Side-chain swaps in a nanobody against a phage major tail protein

The target is a TP901-1 family phage major tail protein from Treponema.

Target sequence: MIAGPFESHTLNGRRFTCDADDDAKWKFGGKNNEVKPNGDGSSRVVQSRKTDSIEGVSLVIDFDKGDDEFLQDLKNSGKMFDYSGTANDGAVFAGLVQIVDDIEISFKEGTASVSLQGKIEKQGV

Starting nanobody, numbered sequentially rather than by an antibody scheme: EVKLVESGGGLVQPGGSLRLSCAASGGTYDDYILGWYRQTPGKQRDLVADITSAGFTNYGDSVKGRFTISRDNTKNTVYLQMNSLKPEDTAVYYCARIDPVIVGGDLIEIFYWGQGTQVTVSS

Predicted structure:
């Protein structure tokens, strides 16, 4: 687990730079290594575990570009979407996530605070 | 509804190469994970590699540097290039689609599996 500031976050293909004081925190939900395969040809297996999450992600947003509306549309869609985050040390985290909880907008700072849950994997240093 | 069709398995000498392909079809989600797992008799299926629709990859430790996963989203096809094959790579290789969803704060992973293709590396 790496705790450190992020350089950027990409949500559903749109890249956001981080606020300078961003202190997003990663929480691992754990992986389930146990899979129960079905028979040949048509297999469907359901596994359950705690989500991976990134909490307190502070994104620099541009109201003129509709960044706030983009984020709200993502949350309201209810769909999992592609996520990647690049840490300042070069580590990349990526996976499929959903915006959870309310999006907190700071009009004075021009930032949005979001929390993400899903399946997130570290890509490396 | 989700269908996975694997191809490319076979018999190869140690140090050789194989390329597996898997065509995925069906399902209702736009963003999902495709990957390869392998299984030897008496063991659980182990992750070999997976890849997101955005192209981010994850590899099992024993195959890093030798195997490369790739994905063509226009064909909904995932590939596994296997180089420098070793006898311990002998297994049934399964294509997998993973649809993660969040329900009540839990991550539910829905796995769909292909029929499997045998890879044999003779010593």
């Amino acid at each position: 687990m790496i705790a450190g500031p992020f350089e950027s976050h990409t949500l559903n293909g749109r890249r956001f730079t981080c606020d300078a004081d961003d202190d997003a925190k990663w929480k691992f939900g754990g992986k389930n290594n146990e899979v129960k395969p079905n028979g040949d040809g048509s297999s469907r297996v359901v596994q359950s575990r705690k989500t991976d999450s990134i909490e307190g992600v502070s994104l620099v947003i541009d109201f003129d570009k509709g960044d706030d509306e983009f984020l709200q549309d993502l949350k309201n869609s209810g769909k999992m979407f592609d996520y990647s985050g690049t840490a300042n040390d070069g580590a990349v985290f990526a996976g499929l996530v959903q915006i959870v909880d309310d999006i907190e907008i700071s009009f004075k700072e021009g930032t949005a605070s979001v929390s993400l849950q899903g399946k997130i994997e570290k890509q490396g240093v | 509804e989700v269908k996975l069709v694997e191809s490319g398995g076979g018999l190869v000498q140690p140090g050789g190469s194989l390329r597996l392909s898997c065509a995925a079809s069906g399902g209702t989600y736009d963003d999902y994970i495709l990957g390869w797992y392998r299984q030897t008799p008496g063991k659980q299926r182990d992750l070999v590699a997976d890849i997101t629709s955005a192209g981010f990859t994850n590899y099992g430790d024993s195959v890093k540097g030798r195997f490369t996963i790739s994905r063509d989203n226009t064909k909904n096809t995932v590939y596994l290039q296997m180089n420098s094959l070793k006898p311990e790579d002998t297994a049934v290789y399964y294509c997998a689609r993973i649809d993660p969803v969040i329900v009540g704060g839990d991550l539910i992973e829905i796995f769909y599996w292909g029929q499997g293709t045998q890879v044999t590396v003779s010593s």

All structures and binding effects described here come from computational prediction, not laboratory measurement.

Does the binder swap I108L make association with the target less stable? No, predicted stability is about the same. In CDR3, I108 rests against target S48, and leucine keeps that contact while also reaching target V46. The two similar hydrophobic side chains seem interchangeable here, and the starting design remains the incumbent.

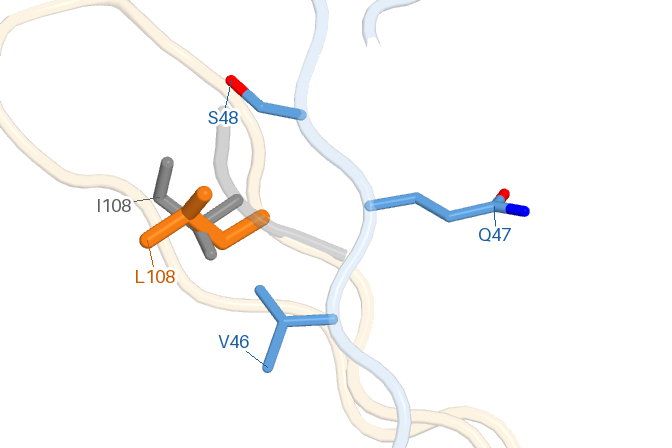
I108L beside target V46, Q47 and S48, with the old side chain gray, the new one orange and target residues blue. Throughout, dashed lines are the polar contacts of just the one model drawn; some don't hold up in repeat predictions, and the text doesn't count them.

Is the F56N variant affinity-enhancing, affinity-reducing or neutral? Strongly affinity-reducing, by prediction. The CDR2 phenylalanine lies across target S84, V92, A94 and Q123, whereas with asparagine the binder cannot be placed reliably. A small polar amide probably cannot replace a broad ring on this partly hydrophobic patch.

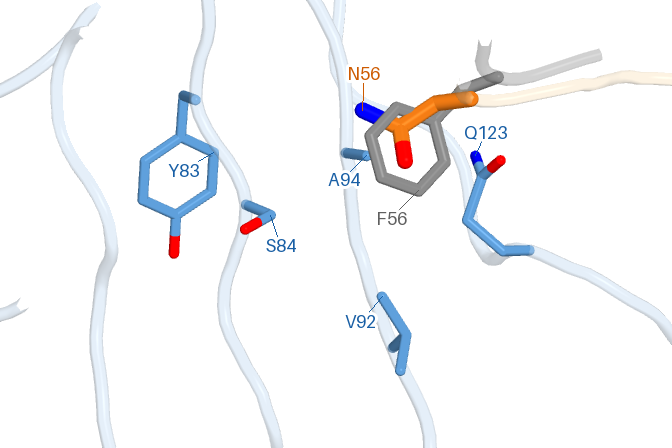
F56N with target Y83, S84, V92, A94 and Q123.

What is the binding consequence of A54D? Greatly reduced predicted binding. A54 in CDR2 sits against target D82, and the variant has no dependable bound structure. Repulsion between two neighbouring carboxylates is a likely cause.

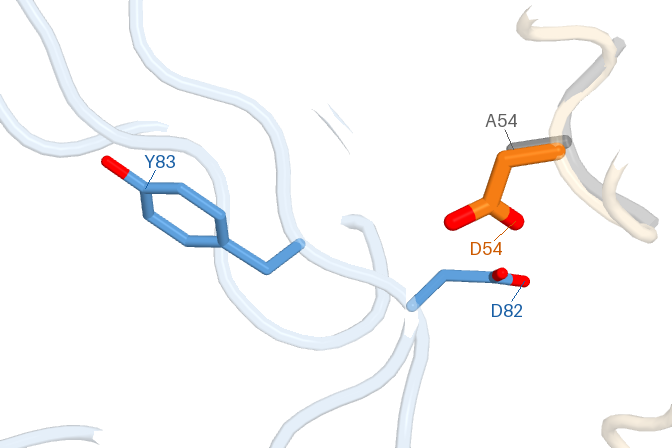
A54D laid onto the incumbent's pose, near target D82 and Y83.

Is this binder improved by L107I? It appears not; predicted binding worsens. L107 in CDR3 makes a backbone hydrogen bond with target R49 and nestles among target R49, T51, G118 and K119. With isoleucine the placement becomes uncertain, perhaps because branching next to the backbone fits this site poorly.

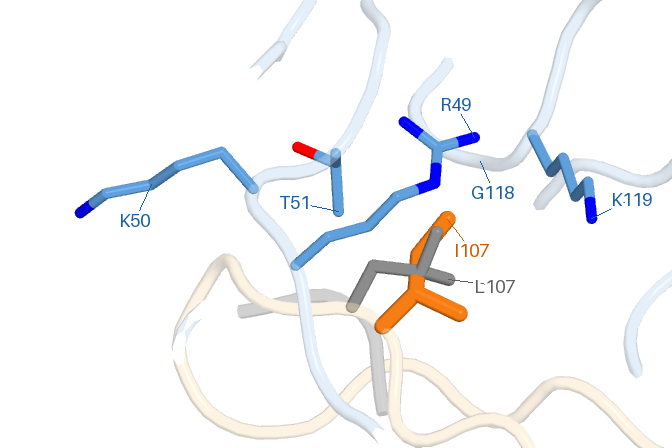
L107I among target R49, K50, T51, G118 and K119.

Is I102H together with D106S bad news for binding? Yes, the prediction is very bad news. In CDR3, I102 contacts target T51, M80 and Q117, while D106 only grazes target S48 through T51. The variant yields no trustworthy complex. Losing the hydrophobic fit of I102 is the more plausible cause, but neither swap is tested alone.

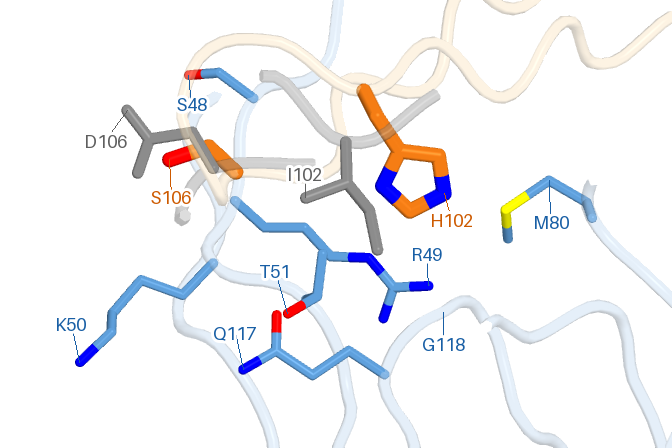
I102H and D106S with target S48 through T51, M80, Q117 and G118.

Is the S53R variant expected to keep, gain or lose binding? It is likely to gain, and it becomes the incumbent. S53 in CDR2 hydrogen-bonds to target D82, while the arginine has no consistent partner in this variant's model. Elsewhere, binder Y37 meets target V35, binder R45 gains a backbone hydrogen bond to the same valine, and binder D46 approaches the like-charged target E34. Binder F56 loses touch with target V92, and binder L107 with target G118. A positive charge near target D82 may help, though the direct contacts do not explain the gain.

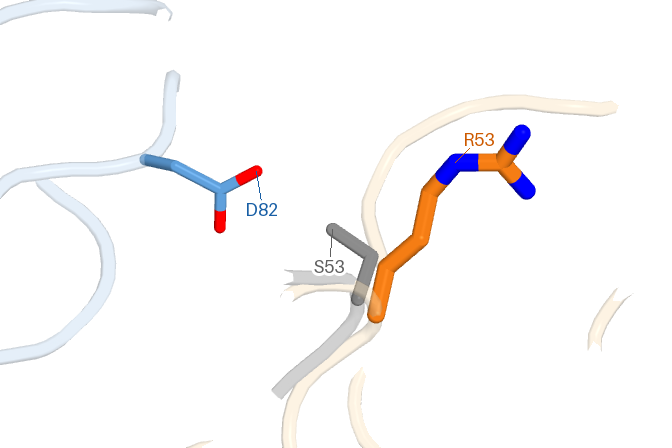
S53R beside target D82.

Does D50T make the association less stable? Yes, it is modelled as less stable. D50 in CDR2 only brushes target K119, and threonine makes no lasting contact. Binder N58 gains a hydrogen bond to target E121, but binder I33 parts from target K119, and binder Y37 and R45 lose their links to target V35. The aspartate may offer useful charge attraction to the lysine despite their marginal contact.

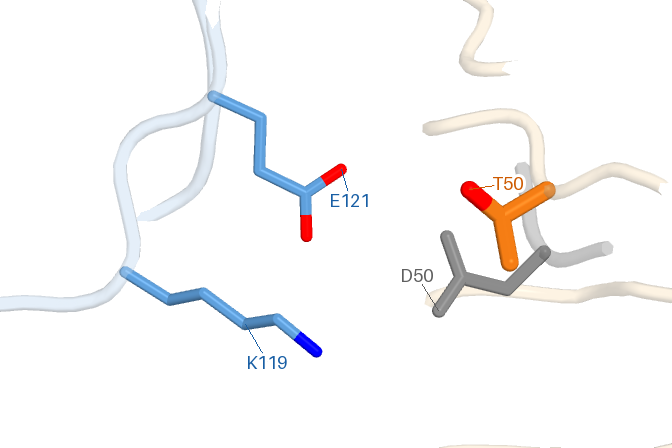
D50T near target K119 and E121.

How should N58R be classed: affinity-enhancing, affinity-reducing or neutral? Affinity-reducing, as computed. N58 in CDR2 leans on target E121. Arginine forms a salt bridge with that glutamate but also comes close to the positive target K119. Binder I33 loses contact with that lysine, and binder R45 loses its backbone bond to target V35. These costs may outweigh the new ion pair.

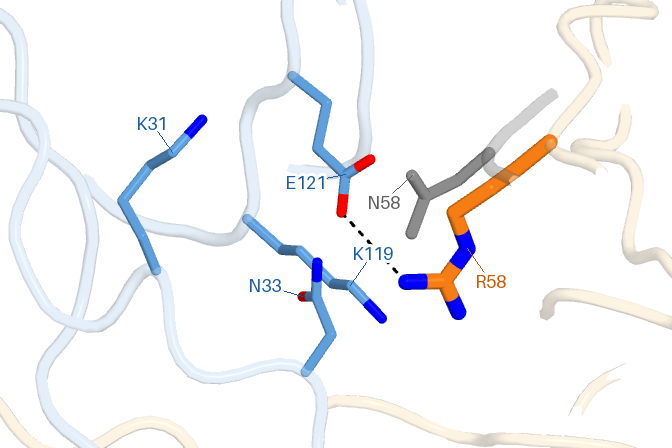
N58R with target K31, N33, K119 and E121.

What do I102T and F111E together mean for binding? A large predicted reduction. Binder I102 touches target T51, M80, Q117 and G118, while F111, also in CDR3, covers target V35 and V45 and pairs with the latter's backbone. No convincing bound arrangement emerges for the variant. Both swaps put polar groups where hydrophobic ones sat, so either or both could be responsible.

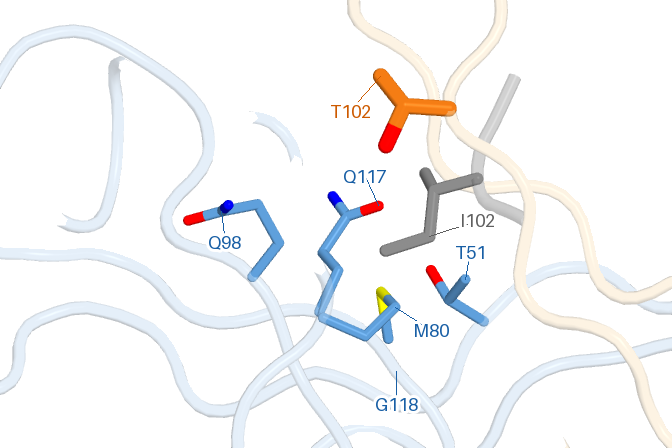
I102T among target T51, M80, Q98, Q117 and G118.

Does D31N improve the binder? It appears so; predicted binding strengthens, and the swap joins S53R in the incumbent. D31 in CDR1 holds a negative charge close to target D82, whereas asparagine hydrogen-bonds to it. Removing the repulsion with a side chain of similar size probably explains the gain, even though binder P100 loses contact with target L96.

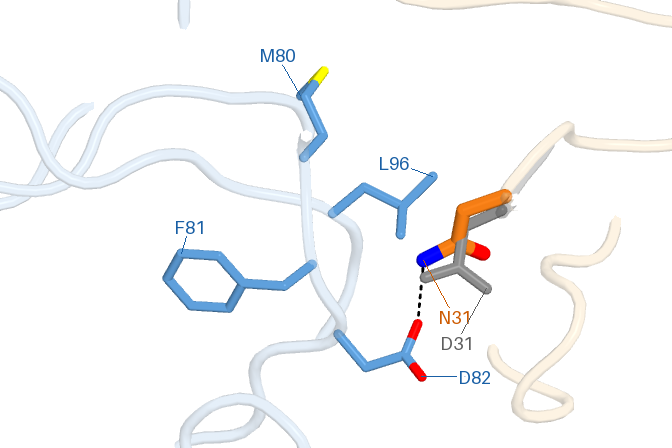
D31N near target M80, F81, D82 and L96.

Is the pair P100L and Y112T bad news for binding? No, it is predicted to be good news, and both CDR3 swaps enter the incumbent. P100 touches only target M80, while leucine spans target M80, L96 and K119. Y112 lies against target R44, while threonine merely skims target S43. Binder L107 also regains target G118. Better filling of the hydrophobic patch by leucine is a reasonable explanation, but the two swaps' contributions cannot be separated.

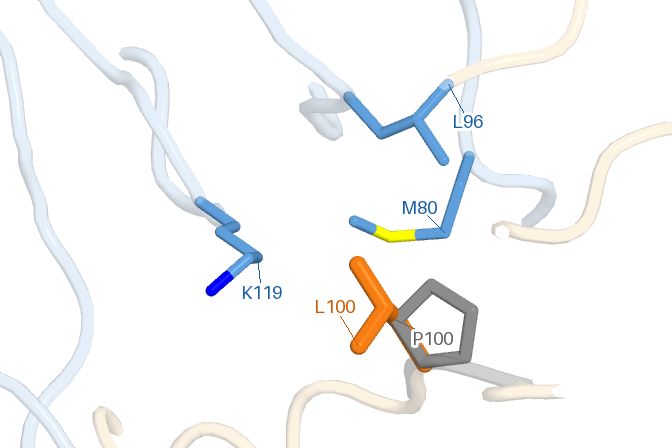
P100L with target M80, L96 and K119.

Should a variant with N58R and L100F keep, gain or lose binding? It is expected to lose a great deal. Binder R58 again bridges to target E121 while approaching target K119, and F100 meets the same target residues as the leucine. In the framework, Y37 and R45 lose their links to target V35, and Q44 separates from target E34. N58R alone is unfavorable in an earlier design, and the bulkier ring may add strain, though L100F is never isolated.

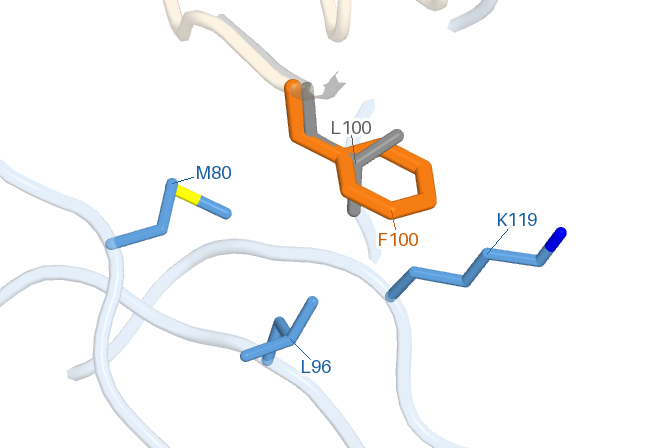
L100F with target M80, L96 and K119.

Is the association less stable with I33W? Yes, predicted stability falls. I33 in CDR1 fits against target L96 and K119, and tryptophan keeps both while adding target G95 and E121. The contacts alone do not explain the decline, but the large indole may be an awkward fit.

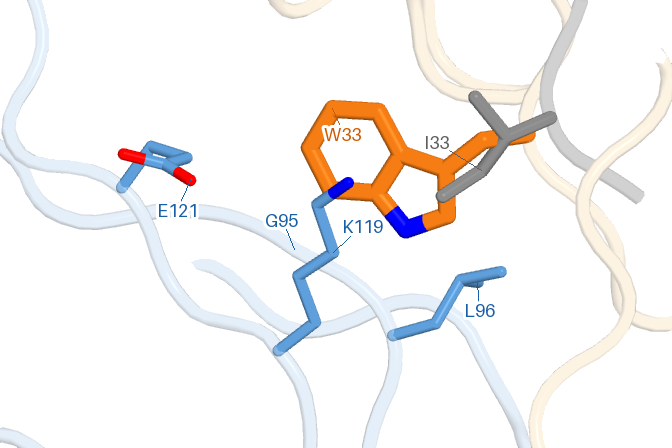
I33W beside target G95, L96, K119 and E121.

Does A54H count as affinity-enhancing, affinity-reducing or neutral? Affinity-reducing in the prediction. Histidine retains alanine's contact with target D82 and adds a hydrogen bond to it. Since aspartate also fares poorly here, the position may simply prefer a small side chain.

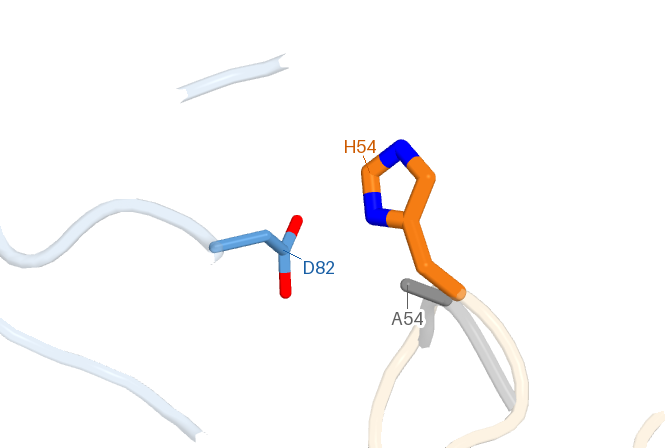
A54H beside target D82.

What is the consequence of I33R for binding? Sharply reduced modelled binding. Like isoleucine, arginine touches target L96, and it adds a salt bridge to target E121. However, it replaces snug contact with target K119 by a close approach of like charges, and binder L100 loses that lysine too. Together with the tryptophan result, this suggests that the site suits a compact hydrophobic residue, with positive charge an added liability.

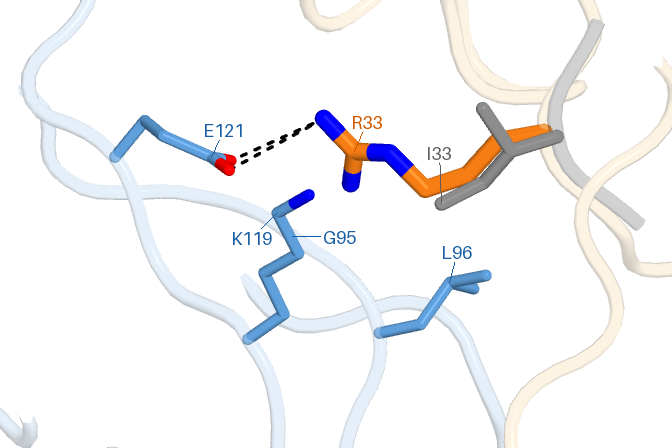
I33R beside target G95, L96, K119 and E121.

The best design overall carries D31N, S53R, P100L and Y112T. It is predicted to bind far better than the start, with a confidently modelled interface.

Final sequence: EVKLVESGGGLVQPGGSLRLSCAASGGTYDNYILGWYRQTPGKQRDLVADITRAGFTNYGDSVKGRFTISRDNTKNTVYLQMNSLKPEDTAVYYCARIDLVIVGGDLIEIFTWGQGTQVTVSS

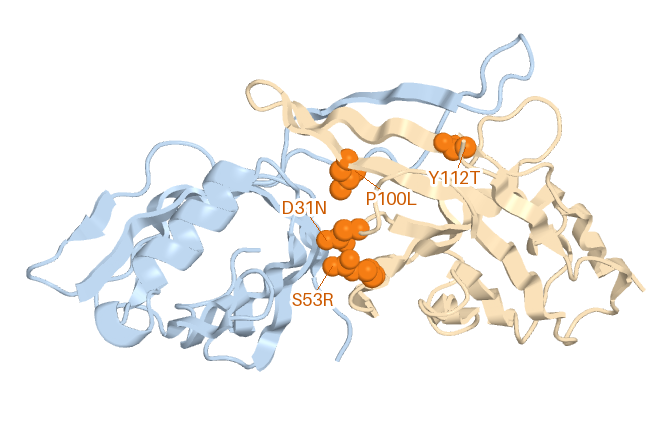
The whole final complex, with the target pale blue, the binder pale orange and side chains that differ from the start as orange spheres.

Against this target, the predictions favor a binder that pairs its backbone with a target strand: binder L107, E109, F111 and W113 bond to target R49, Q47, V45 and S43 respectively. Framework Y37, R45 and L47 add contacts along target N33 to P37. Around this pairing, the favored side chains are well-fitted hydrophobic ones: isoleucine at binder 33, phenylalanine at 56 and leucine at 107, with paired swaps also pointing to L100, I102 and F111. Binder position 108 accepts either isoleucine or leucine.

Near target D82, the predictions favor neutral asparagine at binder 31, small alanine at 54 and arginine at 53, which forms a salt bridge to that aspartate in the final model. Near target K119 they favor keeping binder D50, and binder E109 supplies a salt bridge. They argue against acids beside target D82, arginines beside target K119, extra bulk at binder 33 or 54, and polar replacements for the hydrophobic anchors.